Editing an antibody Fv against a DUF2282 protein

The target is a DUF2282 domain-containing protein from Pseudomonadota: MKPKFAALILGTTFSMAHAGTPVYGVSKDLGEALEKSVSAVEKAAQAHGTCVSTYPSLDTCKEAKGYWQCTAIRANHKGSCANKPSDLDNVIKAAKGLSGPAAKLGL

The starting binder is an antibody Fv: VH: EVQLVESGGGLVQPGGSLRLSCAASGFTFSNYEMNWVRQAPGKGLEWVSWIFPVVDFDYYADSVKGRFTISRDNAKNSLSLQMNSLRDEDTAVYYCARDYEPESGGGMGVWGQGTTVTVSS VL: DIQMTQSPSSVSASVGDRVTITCRASQGISNKLAWYQQKPGKAPKFLIYAASSLHSGVPSRFSGSGSGTDFTLTISSLQPEDFATYYCLQDYTSPLTFGGGTKVEIK

This is the structural model for those sequences.
């Protein structure tokens, strides 16, 4: 089955239809945003009866208006599961206390 | 086809309360940060508050902090502004506005026509 | 908070004139600046985002430039429908702040 666009999403360059739903963590603090996104996606996956499709990383975090938003993806169906990256907890710890547009430079 | 329609404006006495609503249609409401912006008669635009799409995370202008509460109901495609302890200076047209980009960013790309709040003794 | 100083507060110009409106931020805001047009009794209309990117459907006579603290909106050849008040907005950090507005009047 080829991917389909399942929803209207701006920026269609990311547009392969996926069996996943985005979940977000938001904070002034980059590390807290990452941590919240992990907690939120694992909770959403458990509630949906599936798994995490994509864990967040520094590359899935963007800053706007003085706040960080990190994106993770809950799988809509079993079979597209990812393992939690082994370094993610260390990245979260290193990113805590970093805020504002230049937060990634402190890493 | 993207639409925002504000309602709930009216005349209220100082110290009173009012709840504004904004009905959204034509887009996936839960993907967008939403804003309230106001404009007093003959004055410029003043940003009031934003709220993130699916996380209960919001921010307020100092002029309304502690008196106004932004909220959203993604199941009903609605944004709300609860305004308490109203003052004369809160008299304005209140606009509902959606961020241009999904999640957050790019300025406020979509605006409703506004609803008028008049605070007068 | 970031103060946005917009100038001039008003301008009177003829059809066909080049009109320039400036906006200055009290600190660097990168390219996180938008421009809006507002006619009496109407909601603001989105013109420009990211300092220089034209929103879809905006006539090419509108252009934006600048980064950091100094920003310019230019109308290259003023038309009768351009009678309006223009606002800049910074969305670099919260609280979001508008400039005071520039009223463009057609002679």
């Amino acid at each position: 089955m080829k991917p389909k666009f399942a929803a209207l999403i701006l920026g269609t360059t990311f547009s392969m239809a996926h069996a996943g739903t985005p979940v977000y963590g938001v904070s002034k603090d980059l590390g807290e945003a990452l941590e919240k996104s992990v907690s939120a996606v694992e909770k959403a996956a458990q509630a949906h009866g599936t798994c995490v499709s994509t864990y967040p990383s520094l590359d899935t975090c963007k800053e706007a208006k003085g706040y960080w938003q990190c994106t993770a993806i809950r799988a809509n169906h079993k079979g597209s599961c990812a393992n939690k990256p082994s370094d993610l907890d260390n990245v979260i710890k290193a990113a805590k206390g970093l805020s504002g547009p230049a937060a990634k430079l402190g890493l | 086809e993207v639409q925002l329609v504000e309602s709930g404006g009216g005349l209220v006495q100082p110290g009173g309360s009012l709840r504004l609503s904004c009905a959204a249609s034509g887009f996936t409401f839960s993907n967008y940060e939403m804003n309230w912006v106001r404009q007093a008669p003959g004055k410029g635009l003043e940003w009031v508050s934003w709220i993130f799409p699916v996380v209960d995370f919001d921010y307020y202008a100092d002029s309304v902090k502690g008196r106004f509460t932004i909220s959203r109901d993604n199941a009903k495609n609605s944004l709300s502004l609860q305004m308490n302890s109203l003052r004369d200076e809160d008299t304005a047209v209140y606009y509902c506005a959606r961020d241009y980009e999904p999640e957050s960013g790019g300025g406020m790309g979509v605006w409703g026509q506004g609803t008028t709040v008049t605070v007068s003794s | 908070d970031i103060q946005m100083t917009q100038s001039p507060s008003s301008v009177s110009a003829s059809v066909g004139d080049r009109v320039t409106i400036t906006c200055r931020a009290s600190q660097g805001i990168s390219n996180k600046l938008a421009w809006y047009q507002q006619k009496p009794g109407k909601a603001p209309k989105f013109l420009i985002y990211a300092a220089s990117s034209l929103h879809s459907g905006v006539p090419s006579r509108f252009s934006g430039s600048g980064s950091g603290t100094d920003f310019t909106l230019t109308i290259s050849s003023l038309q009768p429908e351009d009678f309006a008040t223009y606002y800049c907005l910074q969305d670099y950090t919260s609280p979001l702040t508008f400039g005071g507005g520039t009223k463009v009047e057609i002679k």

The target site spans strand residues Tyr24, Val26 and Tyr67, loop residues Lys65 and Gly66, and Pro101 in a helix. The binder's CDR-H2 covers the strands, while residues from both VH and VL meet the loop. Numbering runs sequentially along each chain, and each candidate is compared with the baseline, the best design so far. Every structure, gain, loss and tie here is a computational estimate, not a measurement.

What does VH Asp99Gln do to complex formation? Asp99, in CDR-H3, forms a salt bridge with target Lys65.

Result: Complex formation is predicted to be strongly disfavoured, and no reliable pose emerges. Glutamine can hydrogen-bond, but probably cannot make up for the lost charge.

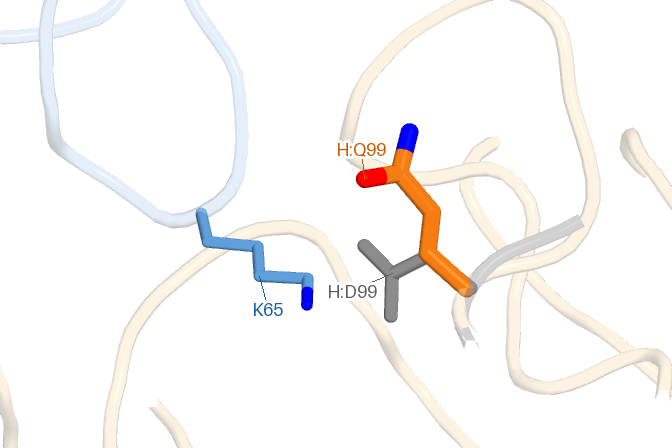
VH Asp99Gln overlaid on the baseline pose beside target Lys65, with the old side chain gray, the new one orange and the target blue. Only one of the repeated predictions is pictured each time, with dashes for its possible hydrogen bonds; the text counts only contacts that most of the models share.

How does VH Glu101Ile alter the interaction? Glu101, also in CDR-H3, has no consistent contact with the target.

Result: The predicted interaction is about the same, so the baseline stays. Isoleucine finds no partner either, which may explain why exchanging a charge for a hydrocarbon matters so little.

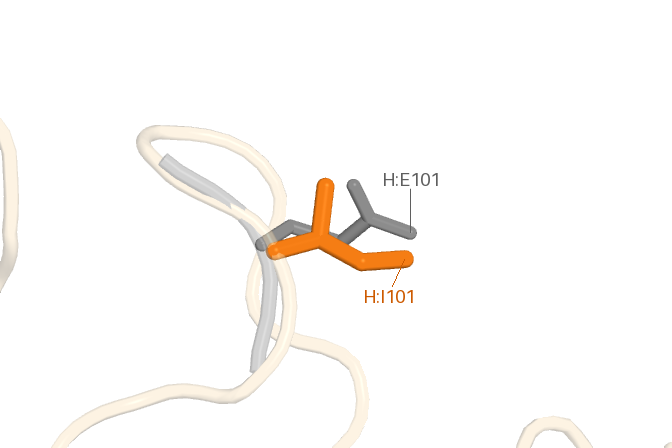
VH Glu101Ile, with no target residue near enough to draw.

Is VH Asn35Glu/VL Leu96Asp favourable for binding? Asn35 in CDR-H1 only grazes target Lys65, while Leu96 in CDR-L3 rests against it.

Result: Unfavourable, by prediction, and the pose is uncertain. Acids can attract lysine, but these may crowd the existing negative charges while removing a nonpolar contact.

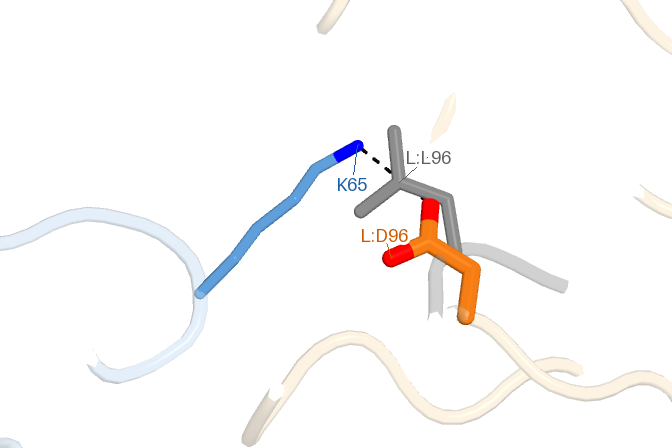
VL Leu96Asp beside target Lys65.

How does complex formation respond to VH Glu33Ser/Asp99Ile? Glu33 in CDR-H1 and Asp99 both form salt bridges with target Lys65.

Result: It is predicted to be heavily disfavoured. The candidate has no dependable pose, plausibly because the lysine loses both charged partners.

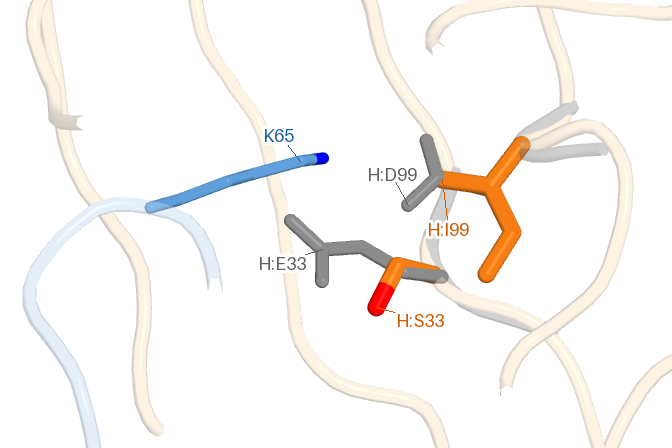
VH Glu33Ser/Asp99Ile overlaid on the baseline pose, with target Lys65.

What happens to the interaction with VH Val55Ile/VL Leu96Gln? Val55 in CDR-H2 lies against target Tyr24 and Val26, and Leu96 against target Lys65.

Result: The modelled interaction is diminished, with no clear binding arrangement. Isoleucine may crowd the strand, or glutamine may suit the lysine's hydrocarbon stem poorly; the effects cannot be separated.

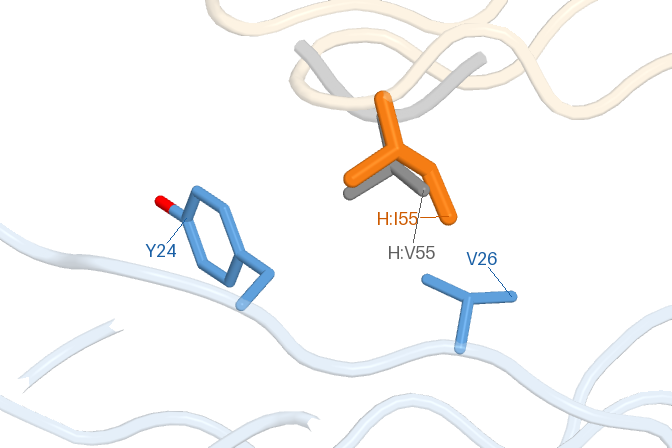
VH Val55Ile overlaid on the baseline pose, with target Tyr24 and Val26.

Does VH Phe57His/VL Leu96Val help or hinder binding? Phe57 in CDR-H2 touches target Val26 and Tyr67, while Leu96 flanks target Lys65.

Result: Neither; the prediction is roughly neutral, and the baseline stands. Valine still meets Lys65, and histidine keeps Val26 but loses Tyr67. VH Glu33 also loses its salt bridge, so the contacts do not readily explain the tie.

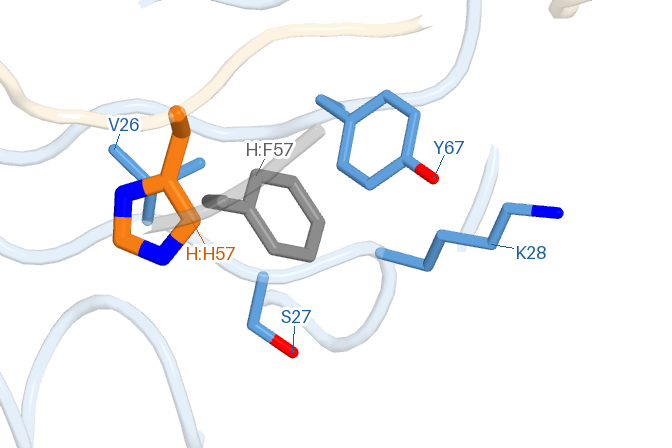
VH Phe57His with target Val26, Ser27, Lys28 and Tyr67.

What does VL Tyr92Leu/Ser94Pro mean for complex formation? These CDR-L3 residues form backbone hydrogen bonds with target Gly66 and Lys65 respectively, and Tyr92 also leans on target Pro101.

Result: Complex formation is predicted to be disfavoured, and the pose is unresolved. Proline lacks an amide hydrogen and restricts the backbone, so it may disrupt the pairing, though losing the tyrosine ring could also matter.

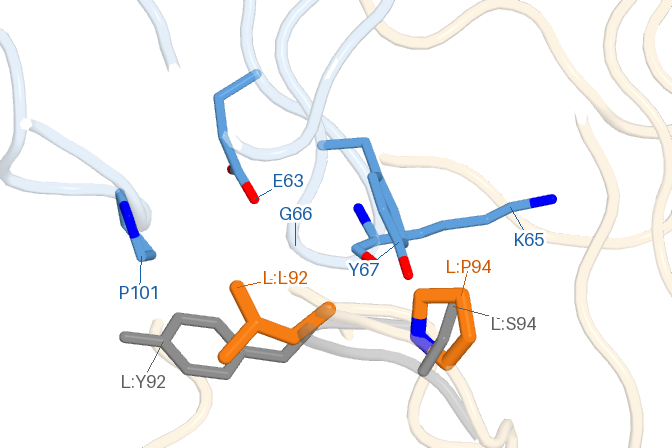
VL Tyr92Leu/Ser94Pro overlaid on the baseline pose, with target Glu63, Lys65, Gly66, Tyr67 and Pro101.

How does VH Asp99Lys/VL Ser94Arg change the interaction? Asp99 pairs with the charge of target Lys65, and Ser94 bonds to its backbone.

Result: The predicted interaction is greatly diminished, leaving no trustworthy pose. Both edits bring positive charge near the lysine, so repulsion probably compounds the missing salt bridge.

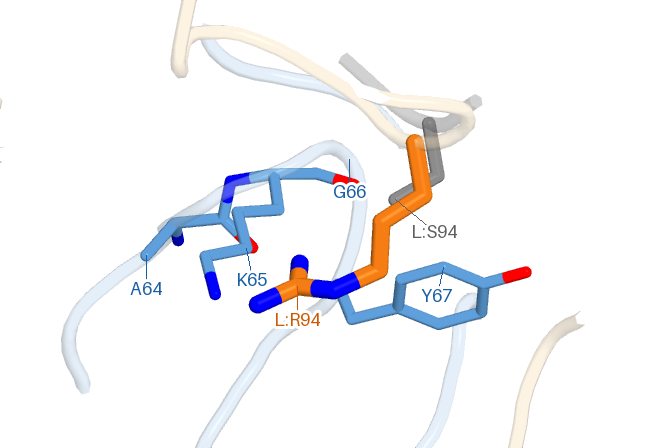
VL Ser94Arg overlaid on the baseline pose, with target Ala64, Lys65, Gly66 and Tyr67.

Is VL Leu96Phe favourable or unfavourable? The leucine provides a nonpolar surface for target Lys65.

Result: Strongly unfavourable for predicted binding, with no settled pose. The ring is probably too bulky. Since the valine candidate holds level and those with aspartate or glutamine fall back, a modest aliphatic side chain seems to fit best.

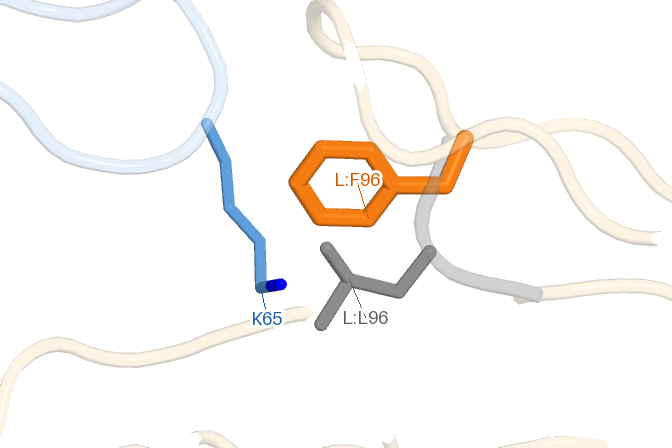
VL Leu96Phe beside target Lys65.

How does VH Glu103Leu/VL Ser94Ile affect complex formation? Glu103 in CDR-H3 has no lasting target contact, while Ser94 hydrogen-bonds to the backbone of target Lys65.

Result: Complex formation is predicted to be favoured, and this candidate becomes the baseline. The pose shifts. Leu103 meets target Gln69, and Ile94 keeps the backbone pairing with Lys65 while adding packing and a backbone hydrogen bond with target Lys28. Target Tyr67 gains a hydrogen bond with VH Glu33 and contact with VH Phe52 but loses VH Tyr59, and VH Phe57 reaches target Ser27. The added nonpolar surface may seat the binder better, though neither edit can take sole credit.

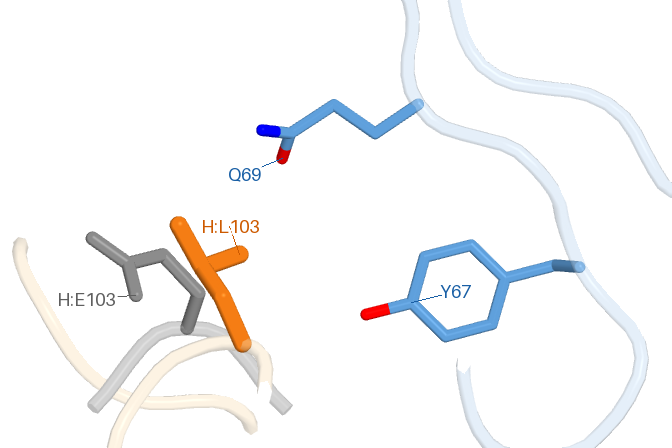
VH Glu103Leu in the candidate's pose, with target Tyr67 and Gln69.

What does VH Asp99Asn/VL Ile94Tyr do to the interaction? Asp99 holds its salt bridge to target Lys65, and Ile94 engages target Lys28 and the Lys65 backbone.

Result: The computed interaction is sharply diminished. Asn99 hardly reaches Lys65, and Tyr94 leaves Lys28 to lie against target Lys65 and Tyr67. The VH Glu33 salt bridge, the VH Val55 contact with target Val26 and the VL Tyr92 bond to target Gly66 also disappear. Lost charge is a likely cause, but the tyrosine may contribute.

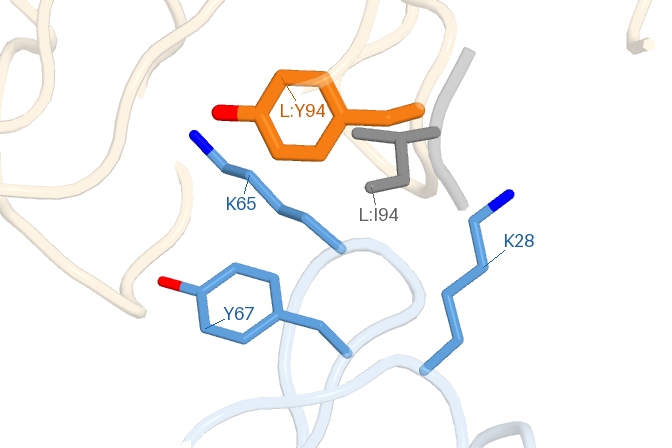
VL Ile94Tyr with target Lys28, Lys65 and Tyr67.

Is VH Val54Leu/VL Ile94Tyr good or bad for binding? Val54 in CDR-H2 touches target Tyr24, and Ile94 contacts target Lys28 and Lys65.

Result: Very unfavourable, by prediction, with no convincing pose. Both side chains grow and may overfill their spaces. Tyr94 now appears in two large losses, which casts suspicion on it without isolating it.

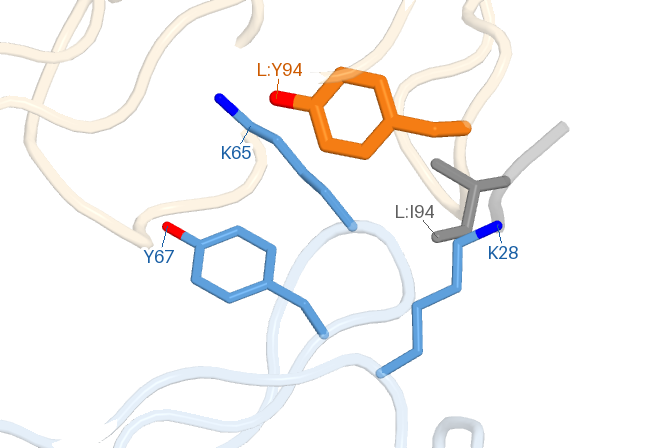
VL Ile94Tyr in this candidate, with target Lys28, Lys65 and Tyr67.

How does complex formation fare with VH Asp99Trp? The aspartate offsets the positive charge of target Lys65.

Result: It is predicted to be strongly disfavoured, and the binder cannot be placed reliably. Tryptophan is bulky, but the common thread among replacements here is the missing negative charge, which seems the simpler explanation.

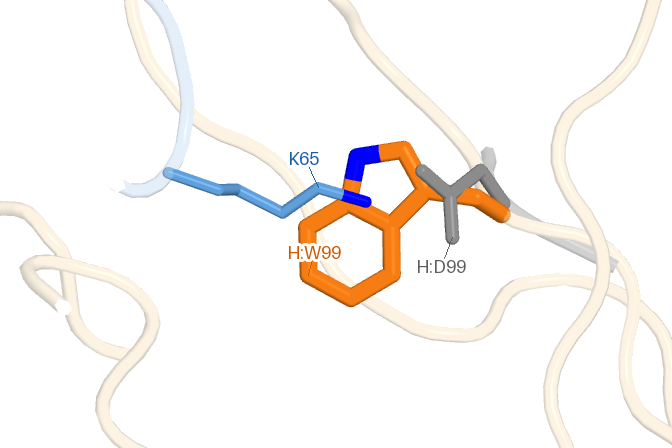
VH Asp99Trp overlaid on the baseline pose, with target Lys65.

How does VH Phe52His alter the interaction? This CDR-H2 ring sits against target Val26, Tyr67 and Gln69.

Result: The predicted interaction is enhanced, and the edit joins the baseline. Histidine keeps the Val26 and Tyr67 contacts and hydrogen-bonds to Gln69. A ring with polar nitrogens probably suits this border between a hydrophobic patch and an amide.

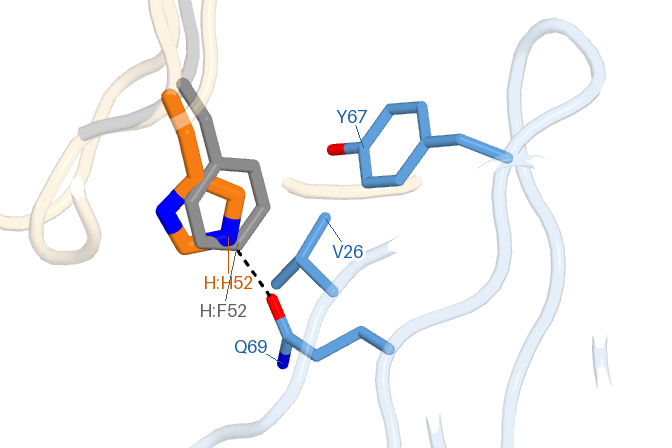
VH Phe52His with target Val26, Tyr67 and Gln69.

Is VH Glu33Tyr/Leu103Trp favourable for binding? Glu33 forms a salt bridge with target Lys65 and a hydrogen bond with target Tyr67, while Leu103 now rests on target Lys62.

Result: Markedly unfavourable in the prediction, with no well-defined pose. Losing the acid may hurt, but an earlier candidate tolerates losing that salt bridge, so crowding by the large rings is also plausible.

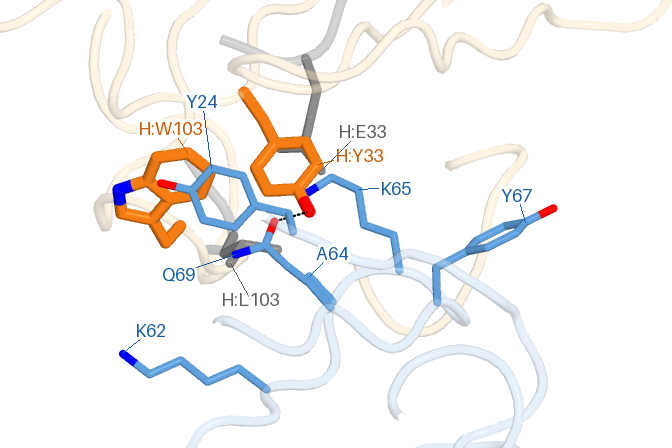
VH Glu33Tyr/Leu103Trp with target Tyr24, Lys62, Ala64, Lys65, Tyr67 and Gln69.

What does VH Ser104Gln/VL Asp91Glu do to complex formation? Ser104 in CDR-H3 makes no persistent target contact, and Asp91 in CDR-L3 lies against target Lys65.

Result: Complex formation is predicted to be favoured, and both edits are kept. Gln104 has no regular partner and Glu91 only brushes Lys65, but VH Tyr100 now packs against that lysine and hydrogen-bonds to it. The benefit may therefore be indirect, and could come from either edit.

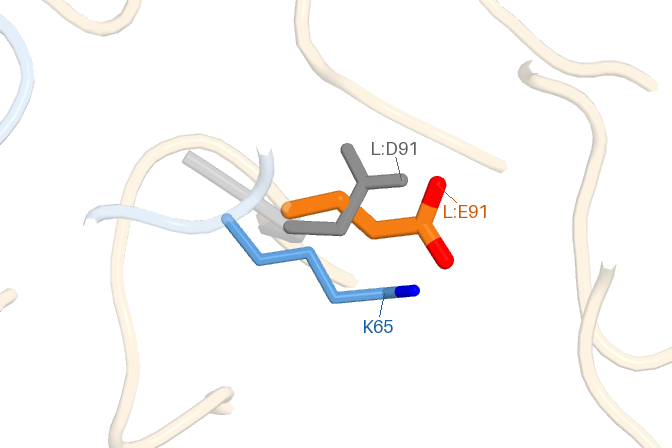
VL Asp91Glu beside target Lys65.

The best design overall carries VH Phe52His/Glu103Leu/Ser104Gln and VL Asp91Glu/Ser94Ile. Its interface is modelled with confidence, and it is predicted to bind far better than the start: VH: EVQLVESGGGLVQPGGSLRLSCAASGFTFSNYEMNWVRQAPGKGLEWVSWIHPVVDFDYYADSVKGRFTISRDNAKNSLSLQMNSLRDEDTAVYYCARDYEPLQGGGMGVWGQGTTVTVSS VL: DIQMTQSPSSVSASVGDRVTITCRASQGISNKLAWYQQKPGKAPKFLIYAASSLHSGVPSRFSGSGSGTDFTLTISSLQPEDFATYYCLQEYTIPLTFGGGTKVEIK

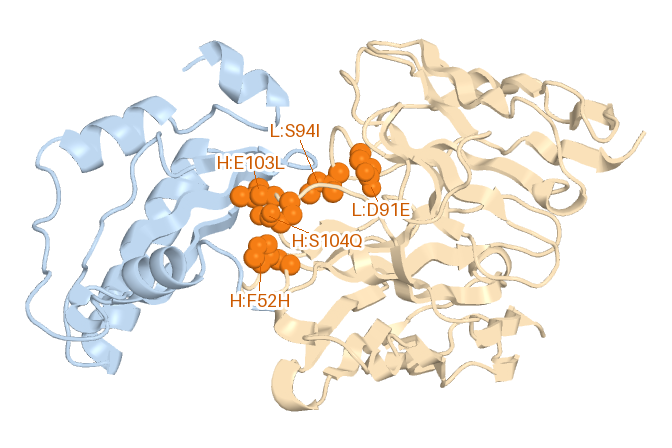
The final complex, with the target pale blue, the binder pale orange and the changed side chains as orange spheres.

Above all, the predictions favour a binder that surrounds target Lys65. That means acids at VH 33 and especially VH 99, a hydrogen bond from VH Tyr100, and leucine or perhaps valine at VL 96. VL Tyr92 and Ile94 hold the target loop by its backbone, with the isoleucine also reaching target Lys28.

Over target Tyr24, Val26 and Tyr67, the predictions favour aromatic and compact nonpolar side chains, as in VH Trp50, Val55 and Phe57. Histidine at VH 52 adds a hydrogen bond to target Gln69, and leucine at VH 103 covers that glutamine and target Lys62. The clearest things to avoid are removing the charge at VH 99 and putting a bulky ring at VL 96. Paired edits also argue, less directly, against polar residues at VL 96, against proline, arginine or tyrosine at VL 94, and against large rings at VH 33 and 103.